# Reading a nanobody interface on diphthamide biosynthesis protein 3

The target is diphthamide biosynthesis protein 3 from leotiomyceta: MADNIYDEIEIEDMTWDATLQLYHYPCPCGDRFEISIDDLREQETDIAVCPSCSLQIRVIYEVDDLPKPEGQAAEKQGLSQTQPQDQQQPVAAVA

The starting binder is a 120-residue nanobody (VHH): QVQLQESGGGLVQAGGSLRLSCAASGSISNVLLDGWYRQAPGKQRELVAAISKRGKPVYANSVKGRFTISRDNAANTVYLQMNSLKPEDTAVYYCNVWILYSPYYPTGYWGQGTQVTVSS

Predicted starting complex, target first:
Amino acid sequence: MADNIYDEIEIEDMTWDATLQLYHYPCPCGDRFEISIDDLREQETDIAVCPSCSLQIRVIYEVDDLPKPEGQAAEKQGLSQTQPQDQQQPVAAVA
Amino acid sequence: QVQLQESGGGLVQAGGSLRLSCAASGSISNVLLDGWYRQAPGKQRELVAAISKRGKPVYANSVKGRFTISRDNAANTVYLQMNSLKPEDTAVYYCNVWILYSPYYPTGYWGQGTQVTVSS
């Protein structure tokens, strides 16, 4: 078992970023865990890492449930990564 | 849409204990992360403890072994038990909750803060 795994997270609880082609999830350190769609599709890793700290999460997913290769999946109704408006921003905790 | 209310702060002697509570109300849905953060005068806000959706805690090194975070999902309340308090624990403590209302992006909420003062 990996010593750094903070938790296991269902991919449905992660947020898809179509521009960066990655999923992300909030990290306690104030940054976010990230994992690329390519790593998931190729099953290279199921570990999302935070660029600012050593915490890691394991992503629970099924390859068949991932968005199809780009270009075609963005037009799906009701299942797309459409972004709703921001409800609230955290107070600037940086500097 | 969501309100967080901290309570349990106050003045305590070094070596003493306090228990902070953060009660969430409103449209509570998929809670991704609960955390306690603190800010002392002239310092940046720092993580104290957080607890994941599945209940896994993480602690700042300065509080490991002294503080315990826990969550009551039925009450939508997160607790921070603070034991063996030191003057350097003096700060305003804030709770923070990340909630995913849809599969698109999470929203973070902050409480207004509760003062903890530890006298020597």

The site takes in the target's acidic Asp7, Glu8 and Asp13, a nonpolar patch formed by Tyr6, Tyr25, Pro26, Pro28 and Leu55, and a strand carrying Thr15. All three of the nanobody's CDR loops reach it, along with a little framework. Numbering runs sequentially along each chain rather than following an antibody scheme.

Every structure and binding outcome here is computed, not measured. Each trial modifies the current lead, which at first is the starting binder.

## Trial 1: K53Y

The binder with K53Y is a weaker predicted hit than the current lead. Lys53, in CDR2, forms a salt bridge with target Asp13, which neutral tyrosine cannot replace. The lost charge is a plausible cause, though the variant's placement is too uncertain to confirm it.

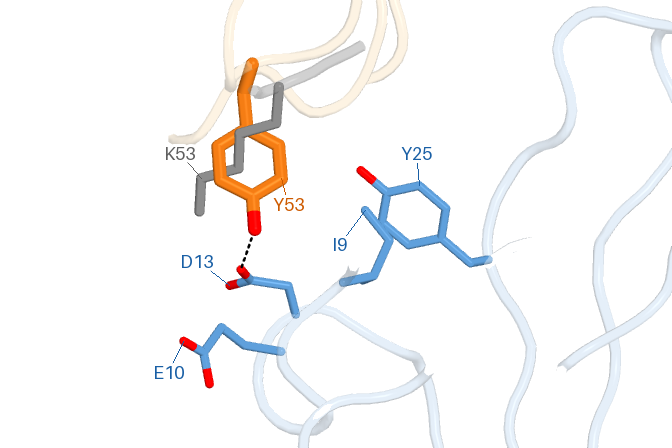
K53Y near target Ile9, Glu10, Asp13 and Tyr25, with the old side chain gray, the new one orange and target residues blue. The close-ups each come from a single predicted structure, whose polar contacts are dashed; the discussion ignores those that don't recur across predictions.

## Trial 2: V58T + Y104F

V58T + Y104F likely makes the nanobody a looser binder. Val58 in CDR2 rests against target Tyr6, Pro28 and Leu55. Threonine loses Leu55 and brings a hydroxyl into nonpolar surroundings. In CDR3, position 104 only grazes target Thr15 as either tyrosine or phenylalanine. The contacts point toward position 58, but the two effects cannot be separated.

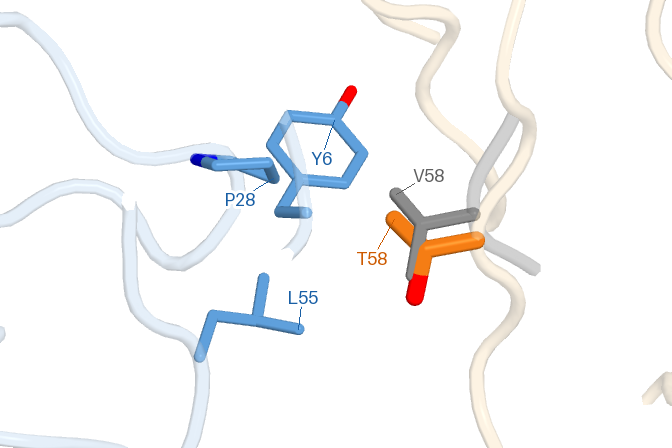
V58T beside target Tyr6, Pro28 and Leu55.

## Trial 3: N30R

For predicted binding, N30R is detrimental. Asn30 in CDR1 hydrogen-bonds to target Asp13. Arginine might seem a natural partner for that acid, but the model finds no reliable pose for the variant. Its long side chain may simply not fit where a short amide does.

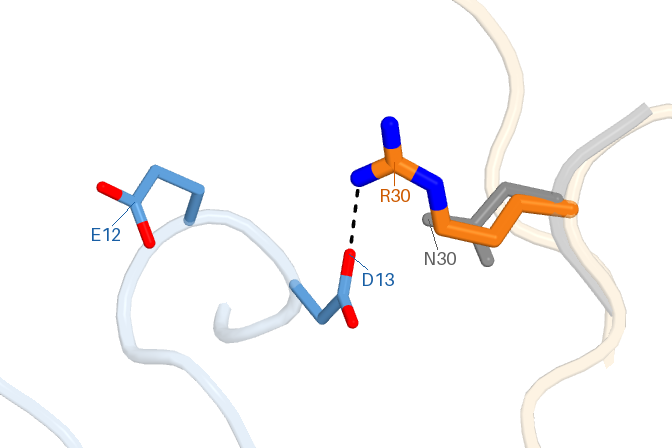
N30R near target Glu12 and Asp13.

## Trial 4: T107G

T107G is expected to weaken binding. Thr107 in CDR3 has no consistent contact with the target, and the variant cannot be placed with confidence, so the contacts offer no explanation. Glycine may make the loop too flexible.

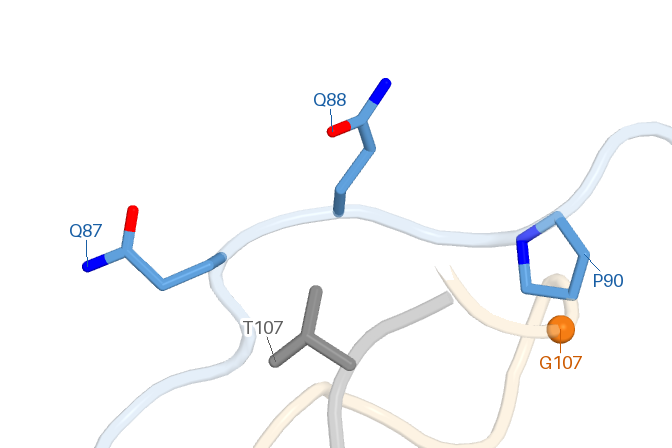
T107G, with the variant laid onto the earlier design's pose, near target Gln87, Gln88 and Pro90.

## Trial 5: I51R + G108L

For I51R + G108L, the computed verdict is unfavorable. Ile51 in CDR2 just brushes target Tyr6, while Gly108 in CDR3 makes no lasting contact. The variant's pose is unresolved. Either larger side chain could disturb the nanobody's own structure, but the contacts do not reveal a cause.

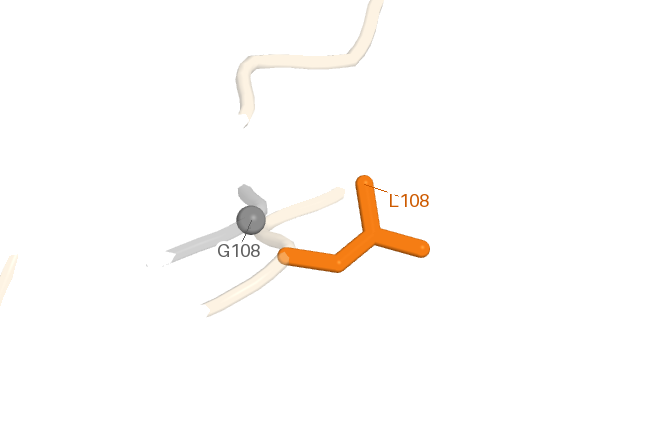
G108L, with no target residue close enough to be drawn.

## Trial 6: N30S

The N30S form is predicted to perform worse than the current lead. Serine can hydrogen-bond, but it is shorter than Asn30 and may not reach target Asp13; there is no dependable pose to check. With both a longer and a shorter replacement losing ground, asparagine's geometry seems to suit this spot.

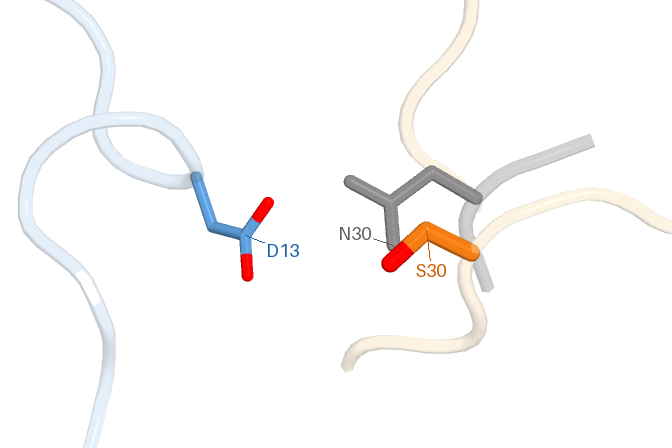
N30S beside target Asp13.

## Trial 7: V58L

V58L gives a stronger predicted hit than the current lead. Leucine meets the same target residues as valine: Tyr6, Pro28 and Leu55. Its extra carbon probably fills this nonpolar patch better, consistent with the poorer showing of the pair containing polar threonine. Elsewhere, binder Leu33 gains contact with target Cys27, and binder Pro106 with target Thr15. V58L is carried forward.

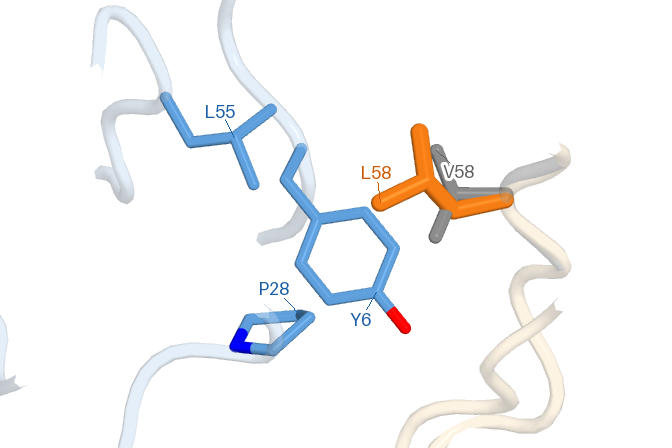
V58L beside target Tyr6, Pro28 and Leu55, with the old binder laid onto the new pose.

## Trial 8: S52D + Y104N

S52D + Y104N likely makes the nanobody a far looser binder. Ser52 in CDR2 nestles against target Tyr6 and Asp7, hydrogen-bonding to Asp7 and, through its backbone, to Tyr6. Aspartate would put one negative charge beside another. Binder Tyr104 has no stable contact in the current lead, so repulsion is the more tempting explanation, but the substitutions come together and yield no trustworthy pose.

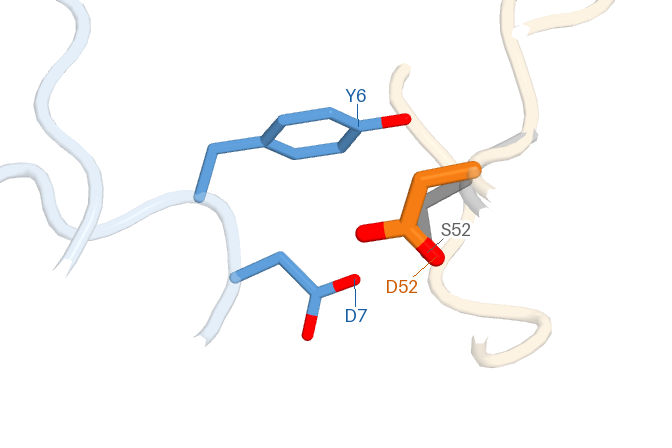
S52D, with the variant laid onto the earlier design's pose, beside target Tyr6 and Asp7.

## Trial 9: P106S + T107E

As far as modelled binding goes, P106S + T107E is highly beneficial. In CDR3, Pro106 lies against target Thr15 and Pro26; serine trades those contacts for a hydrogen bond to Thr15. Glu107, like the threonine before it, has no regular partner on the target.

The pose also shifts. Binder Tyr105 leaves target Thr15 and His24, while binder Pro103 gains a backbone-to-backbone hydrogen bond with target Trp16 and binder Tyr104 settles against that tryptophan. Removing proline's ring constraint may let the loop align with this strand, although neither substitution can be credited alone. Both join V58L in the current lead.

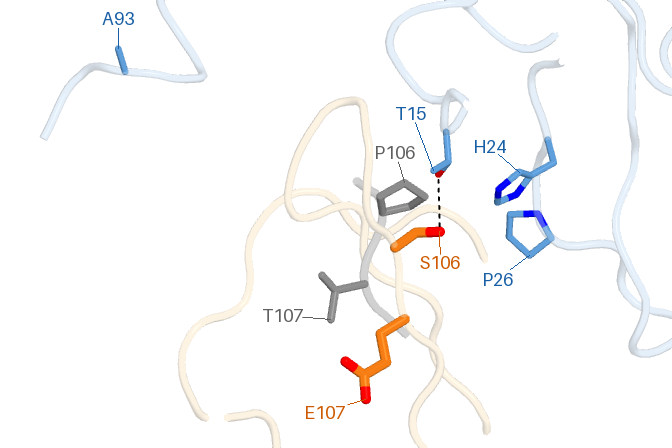
P106S + T107E, shown with target Thr15, His24, Pro26 and Ala93.

## Trial 10: K56M + L100G

K56M + L100G leaves predicted binding about unchanged. In CDR2, Met56 keeps lysine's backbone hydrogen bond to target Tyr6 and its contact with Asp7, but loses the packing against Tyr6 and a hydrogen bond to that residue's backbone. In CDR3, Gly100 gives up leucine's contact with target Asp13. These interactions may contribute little, or the changes may offset each other. The pair is not kept.

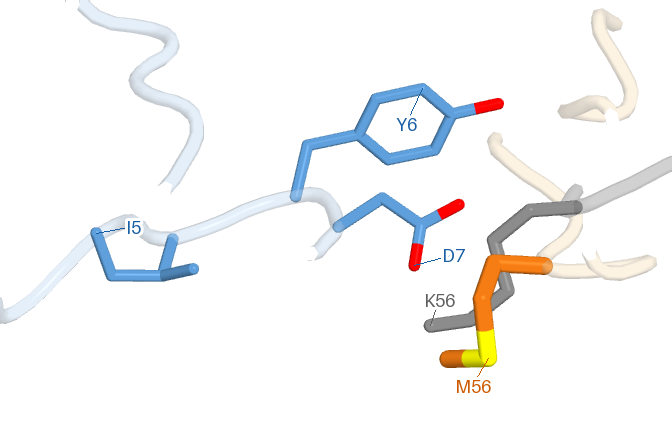
K56M near target Ile5, Tyr6 and Asp7.

## Trial 11: R54L

The computed verdict on R54L is unfavorable. Arg54 in CDR2 holds target Glu8 through a salt bridge and a hydrogen bond to its backbone. Leucine's side chain can form neither and merely skims target Asp7. This acidic edge appears to favor a long, positively charged partner.

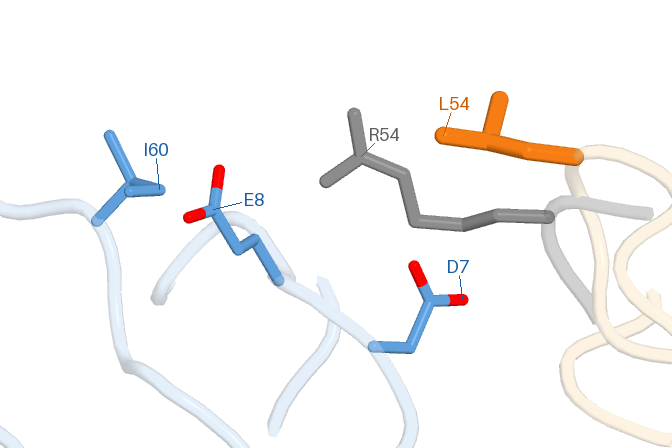
R54L near target Asp7, Glu8 and Ile60.

## Trial 12: P103M

In the model, the P103M form performs on a par with the current lead. Methionine preserves the backbone hydrogen bond from this CDR3 position to target Trp16 and adds packing against it. The extra contact brings no clear gain, suggesting that the main chain matters more here than the side chain. Pro103 stays.

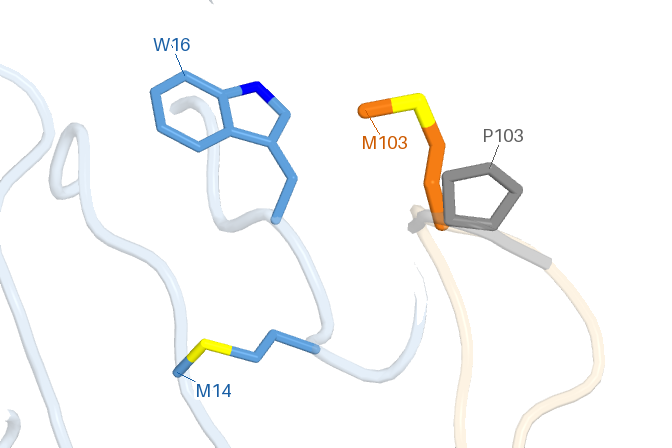
P103M beside target Met14 and Trp16, with the old binder laid onto the new pose.

## Trial 13: S52Y

The binder with S52Y is a far weaker predicted hit. Tyrosine touches target Tyr6, Asp7, Ile9, Tyr25 and Pro28, and hydrogen-bonds to the backbone of Pro26. However, serine's hydrogen bonds to Tyr6 and Asp7 disappear. Binder Arg54 also loses its salt bridge with target Glu8, and binder Leu58 parts from target Leu55. The bulky ring seems to gain its contacts by pushing the rest of CDR2 out of place.

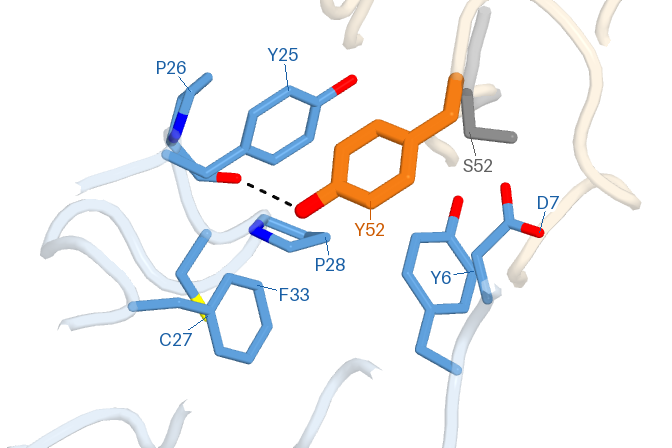
S52Y among target Tyr6, Asp7, Tyr25, Pro26, Cys27, Pro28 and Phe33.

## Trial 14: L33K

L33K likely loosens binding relative to the current lead. Leu33 in CDR1 covers target Pro26 and Pro28. Lysine keeps Pro26 and adds a hydrogen bond to the backbone of target Cys27, but loses Pro28. That bond probably does not repay the cost of placing a charge against nonpolar proline rings.

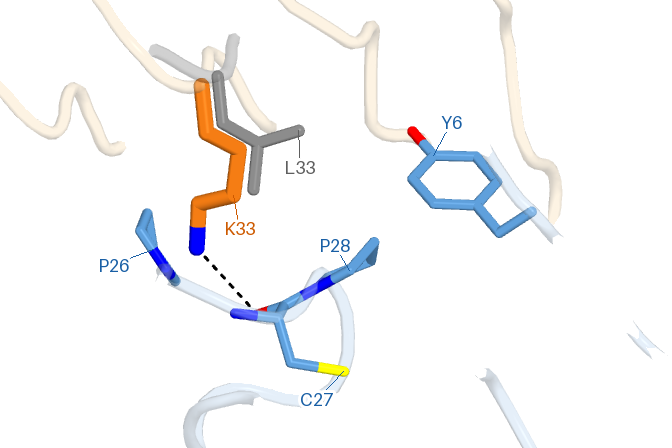
L33K near target Tyr6, Pro26, Cys27 and Pro28.

## Trial 15: L32F + R54K

For predicted binding, L32F + R54K is strongly detrimental. Leu32 in CDR1 fits against target Asp13, Tyr25 and Pro26, with a backbone hydrogen bond to Tyr25. Phenylalanine retains only the Asp13 contact. Lys54 keeps arginine's charge but not its bonds to target Glu8, making only glancing contact with Asp7 and Glu8. The hydrogen bonds from binder Asn30 to target Asp13 and from the binder Lys56 backbone to target Tyr6 also go. Both loops suffer, so the blame cannot be apportioned.

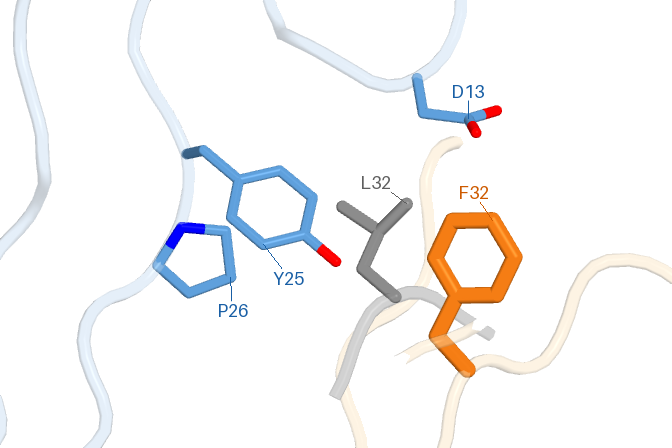
L32F beside target Asp13, Tyr25 and Pro26.

## Trial 16: L32Y

L32Y is predicted to weaken binding sharply. Tyrosine keeps leucine's contacts with target Asp13 and Tyr25, including the backbone hydrogen bond, but loses Pro26. Binder Asn30 again lets go of target Asp13, and binder Ser52 loses its packing and backbone hydrogen bond with target Tyr6. Since this substitution acts alone, it strengthens the inference that an aromatic ring is too bulky here.

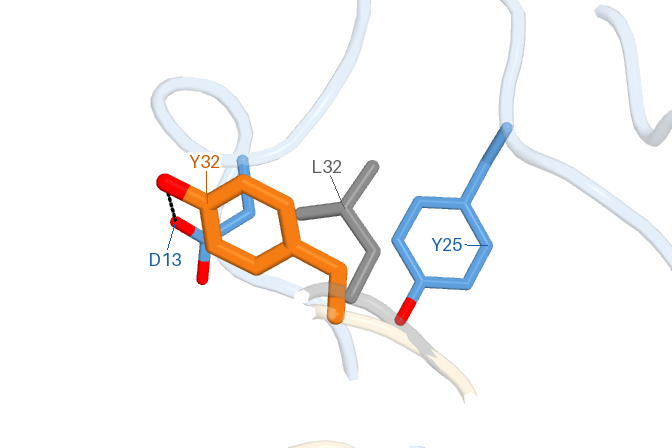
L32Y beside target Asp13 and Tyr25, with the old binder laid onto the new pose.

## What this target wants from a binder

The best design overall carries V58L + P106S + T107E: QVQLQESGGGLVQAGGSLRLSCAASGSISNVLLDGWYRQAPGKQRELVAAISKRGKPLYANSVKGRFTISRDNAANTVYLQMNSLKPEDTAVYYCNVWILYSPYYSEGYWGQGTQVTVSS

It is predicted to bind far better than the starting nanobody, with moderate confidence in the modelled interface.

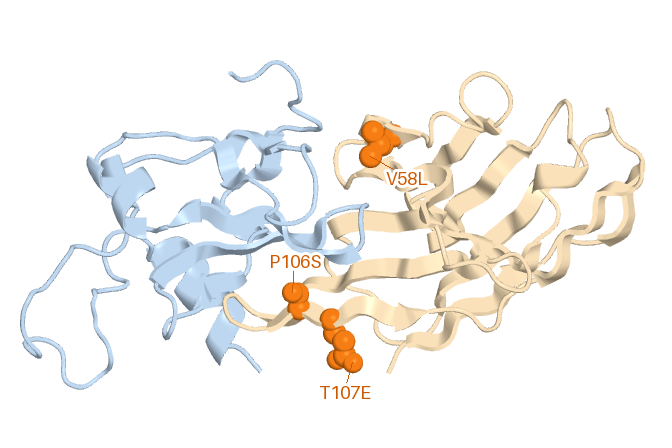
The whole final complex, with the target pale blue, the binder pale orange and side chains that differ from the start as orange spheres.

On the target's nonpolar patch, the predictions favor aliphatic side chains: binder Leu32 against Tyr25 and Pro26, Leu33 over Pro26 and Pro28, and Leu58 against Tyr6, Pro28 and Leu55. Binder Tyr37, Leu47, Ala50 and Trp98 also surround those prolines, but were not varied.

At the target's acidic residues, they favor polar partners with the right reach: binder Asn30 and Lys53 for Asp13, a small Ser52 for Asp7, and Arg54 for Glu8. In CDR3, they favor Ser106 and Glu107 together, in a pose where Ser106 bonds to target Thr15 and binder residues 103 and 104 meet target Trp16. Position 103 tolerates methionine, and positions 56 and 100 tolerate the paired change tried.

The predictions argue against aromatic bulk at binder positions 32 and 52, lysine at 33, glycine at 107 and loss of the positive charge at 53 or 54. Less certainly, they discourage an acid at 52 and a polar residue at 58. Throughout, they favor a close fit that preserves neighboring hydrogen bonds and salt bridges over a side chain that simply touches more of the target.